# Designing a minibinder for a HEPN domain protein

The target is a MAE-28990/MAE-18760-like HEPN domain-containing protein from Betaproteobacteria, and the sequence used may represent just one domain. Its binding site combines an exposed strand, neighboring loops and a largely hydrophobic surface formed by helices.

Target sequence: MEELKPFDELLQPDERWQHFVFQNSSTGNIEQSSLRARYDVIASIELHSLVPEDIQSEYVTAKMLCVYAWLYYPFHQSAEQKAFSTLEMALAQKYPAAKKDGLKKLLIRAISQGVISDQGFSHIQLNTDDPMKYTRMLPEIIPSLRNAIAHGEPILHPNSVFTVRNCAEIINQLYAQST

Starting binder, 70 residues: MKKYYVVEQIFEKPDGTTKYESYAVLSDGKISLLVEHLLFYFDIKVIEVKVKDYKTGKELKVDSKNEIKQ

Structure prediction before any mutation:
């Protein structure tokens, strides 16, 4: 059961972070994460300058929740929720005539118009023979993940940064075509 | 009922090097969303996923539906 943190513990790392360890690929050593390392990853994620200010502001909230999950583990889930709602906002603004369509239909529209492709995702190794292999999964996977959170069934996990980054990369592709 | 677990994952990066991570999760025993999240966001080969009891560290069995067995 989650409880309000005692005042004296507000600025202490959430105890669940003690279990977050990773292997340093250079040394083979098992290391723990740090607030600085988490912050640097999150800070490196930027929205394109052409993205409207209201979407920029909503996205900053998602980033802040992801950073402050260091202090309160459930903020990971809040960060993902905010990231998805920011993506929905960006899609609705980009396609105002279809703004009442759901997340799945709006993603299909962006993909069919060639706005989103595998080249726009930093974690994807581009296959020039199939440059849409990852992207064509988005209309099924993204709404499924968002809906799991909305129904209160999702796993609480510390990997919210991947959702936060993925949403930013979709948004950036939407607005890189604004000329 | 949701419980805390420690998930350990071993995966191979595209350059052939192995990576290890572990972390705490809260789940009702179904980790399918976590597995889907790993496959979707990483485009990497996951070699092994182990699930441990959060308090004891005891390894738990996971079935083909990504449900933790008692």
């Amino acid at each position: 059961m989650e409880e309000l943190k005692p005042f004296d513990e507000l600025l202490q790392p959430d105890e669940r972070w003690q279990h977050f360890v990773f292997q340093n690929s250079s040394t083979g050593n098992i290391e723990q994460s740090s607030l600085r390392a988490r912050y640097d990853v999150i800070a490196s994620i930027e929205l394109h300058s052409l993205v409207p200010e209201d979407i920029q502001s909503e996205y900053v909230t998602a980033k802040m929740l992801c950073v402050y999950a260091w202090l309160y583990y459930p903020f990971h889930q809040s960060a993902e929720q905010k990231a998805f709602s920011t993506l929905e906002m960006a899609l609705a603004q980009k396609y105002p005539a279809a703004k009442k369509d759901g997340l799945k239909k709006l993603l299909i529209r962006a993909i069919s118009q060639g706005v989103i492709s595998d080249q726009g995702f930093s974690h994807i190794q581009l296959n020039t023979d199939d440059p849409m292999k990852y992207t064509r999964m988005l209309p099924e996977i993204i709404p499924s993940l968002r809906n799991a959170i909305a129904h209160g069934e999702p796993i609480l996990h510390p990997n919210s940064v991947f959702t936060v980054r993925n949403c930013a990369e979709i948004i950036n592709q939407l607005y890189a075509q604004s000329t | 009922m949701k419980k805390y677990y420690v998930v350990e994952q071993i995966f191979e990066k595209p350059d052939g090097t192995t990576k290890y991570e572990s972390y705490a999760v809260l789940s009702d025993g179904k980790i399918s969303l976590l597995v889907e999240h790993l496959l979707f966001y990483f485009d990497i080969k996951v070699i092994e996923v182990k699930v441990k009891d959060y308090k004891t560290g005891k390894e738990l069995k996971v079935d083909s539906k990504n449900e933790i067995k008692q």

The binder's second strand pairs with the target's backbone around His19 to Gln23 and at Leu156, while its helix lies against target residues including Ile141, Leu145 and Phe162. Every structure and effect described here comes from a computational model, and none has been verified by experiment.

Each step makes substitutions in the working design, the best binder so far, and is compared with it.

## Step 1: S27A and Y41W

Binder Ser27, on the second strand, touches target Ile155. Binder Tyr41, on the helix, rests against target Leu145, Phe162, Thr163 and Asn166. Do S27A and Y41W sacrifice binding strength?

Prediction: No, strength improves greatly, and this becomes the working design.

Ala27 still touches Ile155. Trp41 reaches target Phe84, Leu138, Ile142, Leu145, Thr163 and Asn166, hydrogen bonding to Thr163 and, through its backbone, to Tyr134 and Asn166. The larger indole ring plausibly fills this hydrophobic pocket better, though the paired substitutions cannot be credited separately.

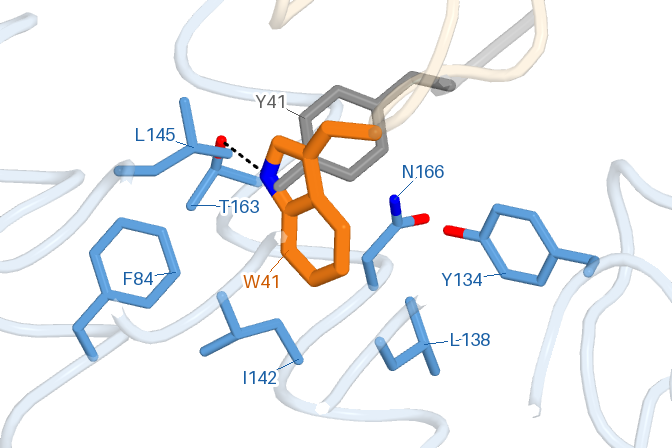
Y41W among target Phe84, Leu138, Ile142, Leu145 and Thr163, with the old side chain gray, the new one orange and target residues blue. The close-ups each come from a single predicted structure, whose polar contacts are dashed; a bond that most other predictions lack is treated as absent in the text.

## Step 2: L33S

Leu33, on the binder's helix, contacts target Ala148, Pro154 and Ile155. Is binding preserved, improved or reduced following L33S?

Prediction: Preserved, roughly. The working design keeps Leu33.

The small, polar serine retains only Ile155, suggesting that the other contacts contribute little.

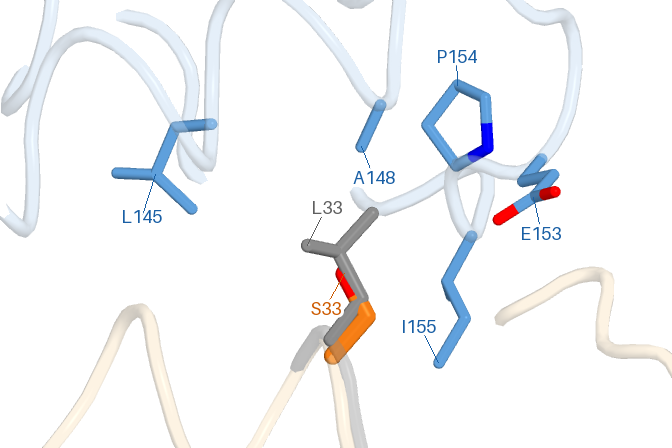
L33S beside target Ala148, Pro154 and Ile155.

## Step 3: V25I

Val25, on the binder's second strand, sits against target Ile155 and His157. What is the verdict on V25I?

Prediction: Neutral, so Val25 stays.

Isoleucine touches the same residues, although binder Tyr23 loses its hydrogen bond to target Asn159. Both side chains are beta-branched and suit a strand, which may explain the tolerance.

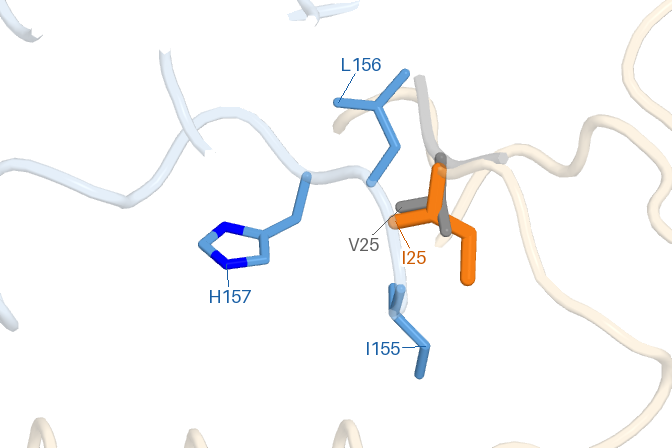
V25I beside target Ile155, Leu156 and His157.

## Step 4: W41M

Binder Trp41 occupies the pocket lined by target Phe84, Leu138, Ile142 and Leu145. Does binding rise after W41M?

Prediction: No, it falls sharply, and Trp41 is retained.

Methionine lies instead against target His157, Asn159 and Phe162, while binder Phe40 shifts toward target Phe84. A slim, flexible chain probably cannot replace the broad ring, and it lacks the indole's hydrogen bond donor.

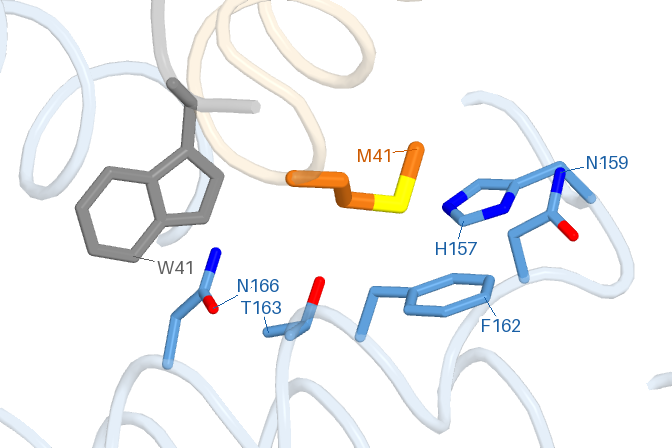
W41M near target His157, Asn159 and Phe162, with the earlier binder superimposed on the new pose.

## Step 5: K19R

Lys19, on the binder's second strand, leans on target Phe22. Does the K19R variant outperform the working design at binding?

Prediction: No, it underperforms, so Lys19 remains.

Arginine keeps the positive charge and the Phe22 contact. Farther along, binder Tyr23 loses target Asn159 and binder Val25 loses target Ile155. The strand may sit less well, but the local contacts offer no clear cause.

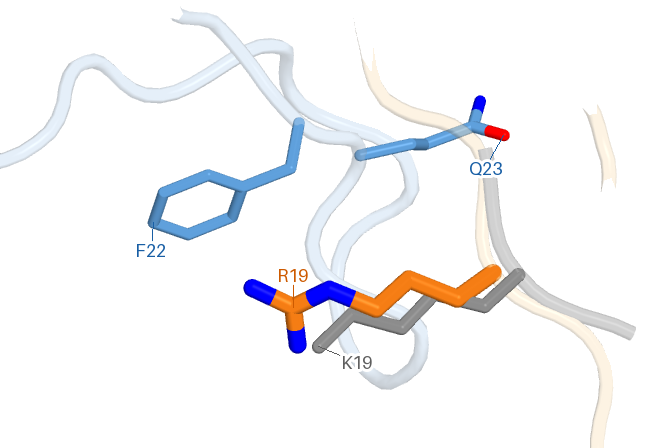
K19R beside target Phe22 and Gln23.

## Step 6: F40Y

Phe40, on the binder's helix, lies against target Met137 and Ile141. Would F40Y hurt the binder's grip?

Prediction: No, it would improve it, and the variant becomes the working design.

Tyrosine touches the same residues and shows no new hydrogen bond to the target, so the contacts do not explain the gain. Its hydroxyl may suit a partly exposed position at the pocket's edge.

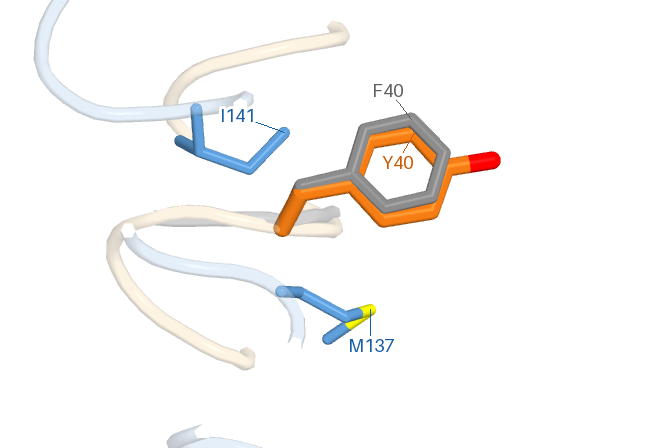
F40Y against target Met137 and Ile141.

## Step 7: W41I

Binder Trp41 now touches target Cys167 as well as its earlier pocket partners. Does W41I sacrifice binding strength?

Prediction: Yes, a great deal of it. The working design is unchanged.

Isoleucine contacts target Ile141, Ile142, Leu145 and Asn166, but misses Phe84, Leu138 and Cys167 and loses the Thr163 hydrogen bond. As with methionine, hydrophobicity seems insufficient without the ring's size and shape.

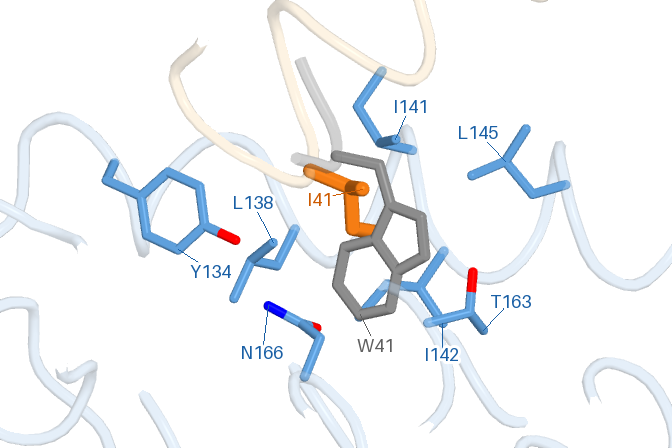
W41I among target Leu138, Ile142, Leu145, Thr163 and Asn166.

## Step 8: Y40M and W41I

Binder Tyr40 covers target Met137 and Ile141, beside Trp41 in its pocket. Is binding preserved, improved or reduced following Y40M and W41I?

Prediction: Greatly reduced, so both aromatic residues stay.

Met40 touches target Ile141 and Leu145, while Ile41 packs only against target Phe162, leaving the pocket. W41I causes a large predicted loss alone, and methionine next door does not rescue it.

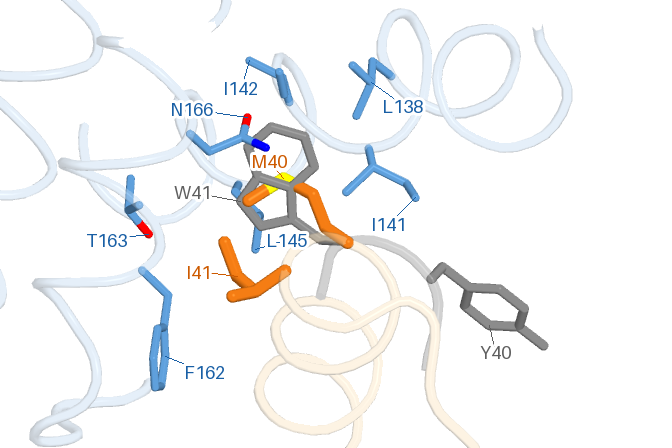
Y40M and W41I near target Ile141, Leu145 and Phe162, with the earlier binder overlaid on the new pose.

## Step 9: Y40M

Here binder Tyr40, the partner of target Met137 and Ile141, changes by itself. What is the verdict on Y40M?

Prediction: Detrimental, and Tyr40 is kept.

Methionine holds Ile141 but loses Met137, and binder Leu34 slips off target Ile155. Since phenylalanine and tyrosine both reach Met137, a ring probably spans this surface better.

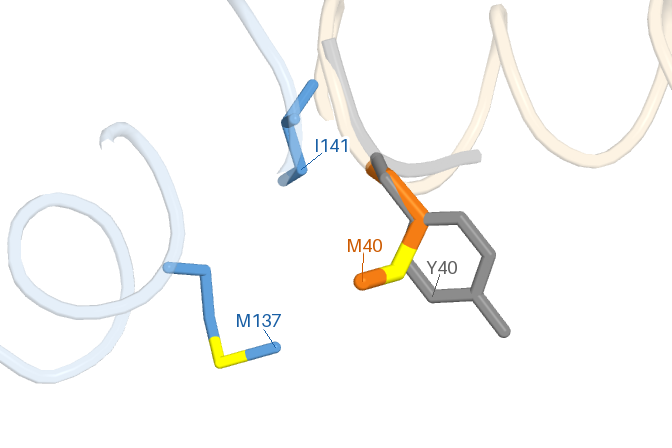
Y40M beside target Met137 and Ile141.

## Step 10: L26I

Leu26, on the binder's second strand, meets target Leu156 through both side-chain packing and a backbone hydrogen bond. Does binding rise after L26I?

Prediction: No, it stays about flat, and Leu26 remains.

Isoleucine preserves both interactions and adds target Tyr73, while binder Tyr4 loses its hydrogen bond to target Glu2. The modelled gains and losses may simply balance.

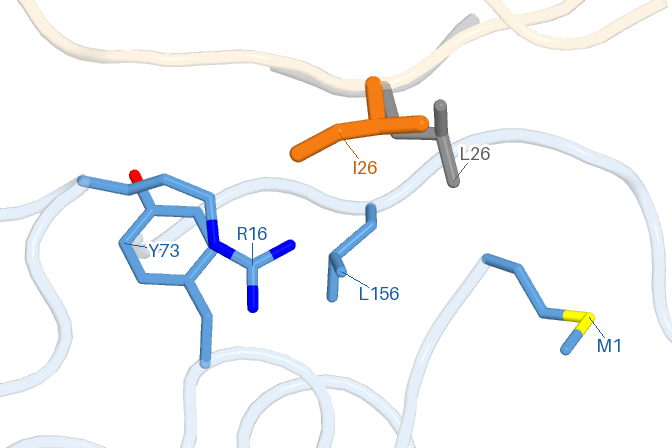
L26I near target Tyr73 and Leu156.

## Step 11: L33S and W41I

Binder Leu33 currently touches target Ala148, Glu153 and Ile155, and Trp41 fills the pocket by target Phe84. Does the variant with L33S and W41I outperform the working design?

Prediction: No, it binds far more weakly and is set aside.

Ser33 keeps only Ile155, and Ile41 has just a backbone hydrogen bond to target His123. Given the separate results for each substitution, losing tryptophan is the likely cause.

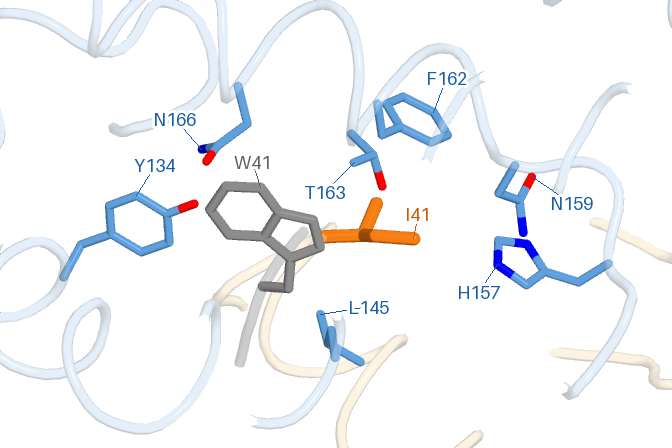
W41I near target Tyr134, Leu145, Thr163 and Asn166.

## Step 12: V25I and D28N

Binder Val25 contacts target Ile155 and His157. Asp28, in a binder loop, rests on target Pro154 and forms a backbone hydrogen bond with it. Would V25I and D28N hurt the binder's grip?

Prediction: No, binding should hold steady. Neither is carried forward.

Ile25 keeps both partners, while the uncharged Asn28 only grazes Pro154. That loop's hydrogen bond therefore appears dispensable.

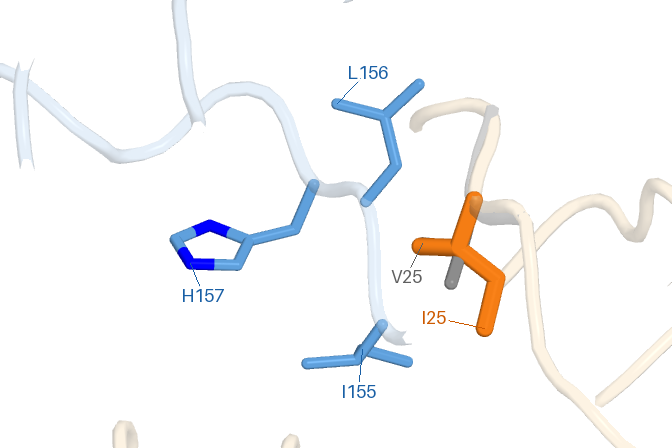
V25I against target Ile155 and His157.

## Step 13: W41I and Q70R

Binder Trp41 reaches target Phe84 and Leu138 within the pocket, whereas Gln70, at the binder's C-terminus, has no consistent target contact. Do W41I and Q70R sacrifice binding strength?

Prediction: Yes, heavily, so the working design stands.

Arg70 finds no lasting partner either, and Ile41 packs only against target Ile141 and Leu145. The underfilled pocket again seems responsible.

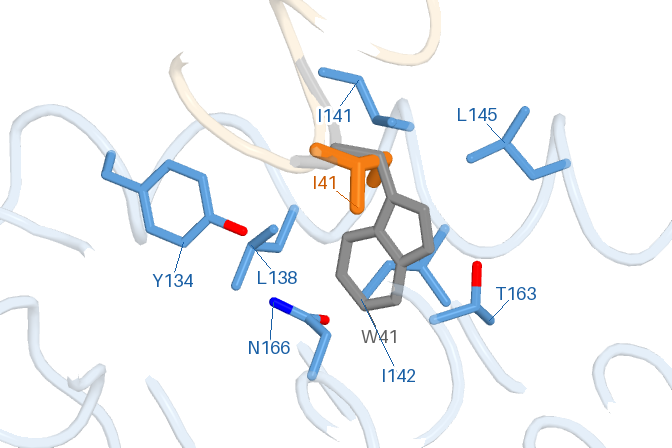
W41I among target Leu138, Ile141, Ile142 and Leu145.

## Step 14: K2R and L34I

Lys2, near the binder's N-terminus, touches target Pro154. Leu34, on the binder's helix, contacts target Ile155 and His157. Is binding preserved, improved or reduced following K2R and L34I?

Prediction: Strongly reduced, and both substitutions are dropped.

Arg2 hydrogen bonds to the Pro154 backbone, Ile34 loses His157, and binder Glu36 loses its hydrogen bond to target Ser144. Beta-branched isoleucine suits helices less than leucine and could unsettle this one, but neither substitution is tested alone.

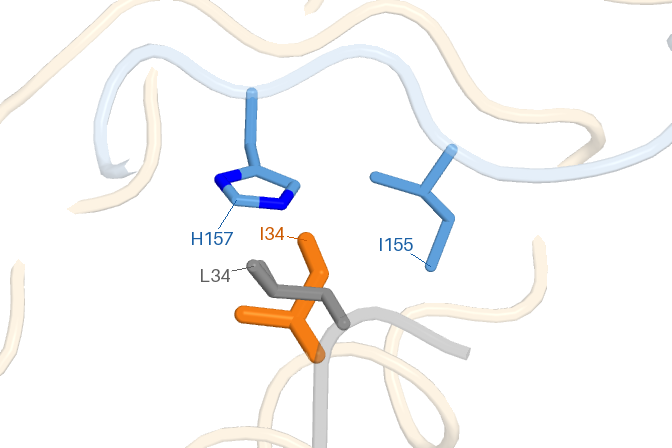
L34I beside target Ile155 and His157.

## Step 15: L26V and L33K

Binder Leu26 pairs with target Leu156, and binder Leu33 touches target Ala148, Glu153 and Ile155. What is the verdict on L26V and L33K?

Prediction: Detrimental, so both leucines remain.

Val26 maintains the Leu156 interactions, while Lys33 trades its packing for a hydrogen bond to target Ser144. Binder Tyr4 also loses its hydrogen bonds to target Glu2 and Arg16. Serine at position 33 keeps Ile155 and is tolerated, so losing that contact might matter, but valine could equally be responsible.

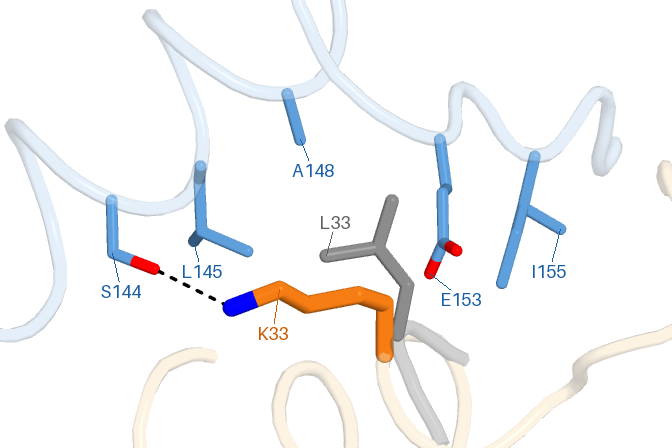
L33K near target Ser144, Ala148, Glu153 and Ile155.

## What this target wants from a binder

The best design carries S27A, F40Y and Y41W. It is predicted to bind far better than the starting binder, with a confidently modelled interface.

Final sequence: MKKYYVVEQIFEKPDGTTKYESYAVLADGKISLLVEHLLYWFDIKVIEVKVKDYKTGKELKVDSKNEIKQ

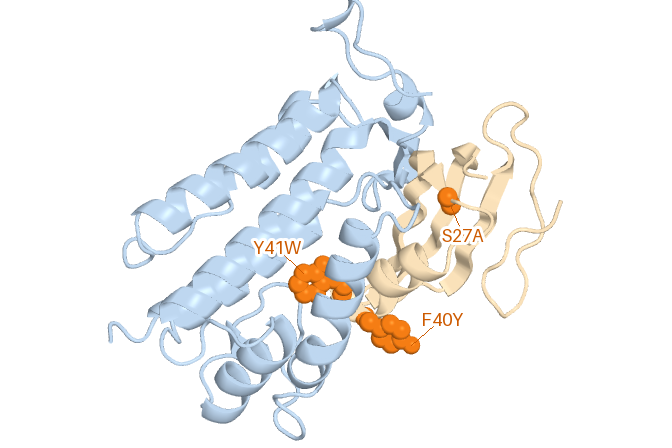
The final complex, with the target pale blue, the binder pale orange and side chains that differ from the start as orange spheres.

Above all, the predictions favor tryptophan at binder position 41, filling the pocket around target Phe84, Leu138, Ile142 and Leu145 and hydrogen bonding to Thr163. At binder position 40 they favor an aromatic ring over target Met137 and Ile141, with tyrosine ahead of phenylalanine.

The binder's second strand carries the other side of the modelled interface, pairing with the target's backbone through positions 20, 22, 23 and 26. Branched hydrophobic residues suit binder positions 25 and 26, where isoleucine is tolerated without predicted gain. Serine at 33 and asparagine at 28 also appear acceptable.

The predictions argue against methionine or isoleucine at binder position 41, methionine at 40 and arginine at 19. They also disfavor K2R with L34I and L26V with L33K, although the blame within each pair remains unresolved.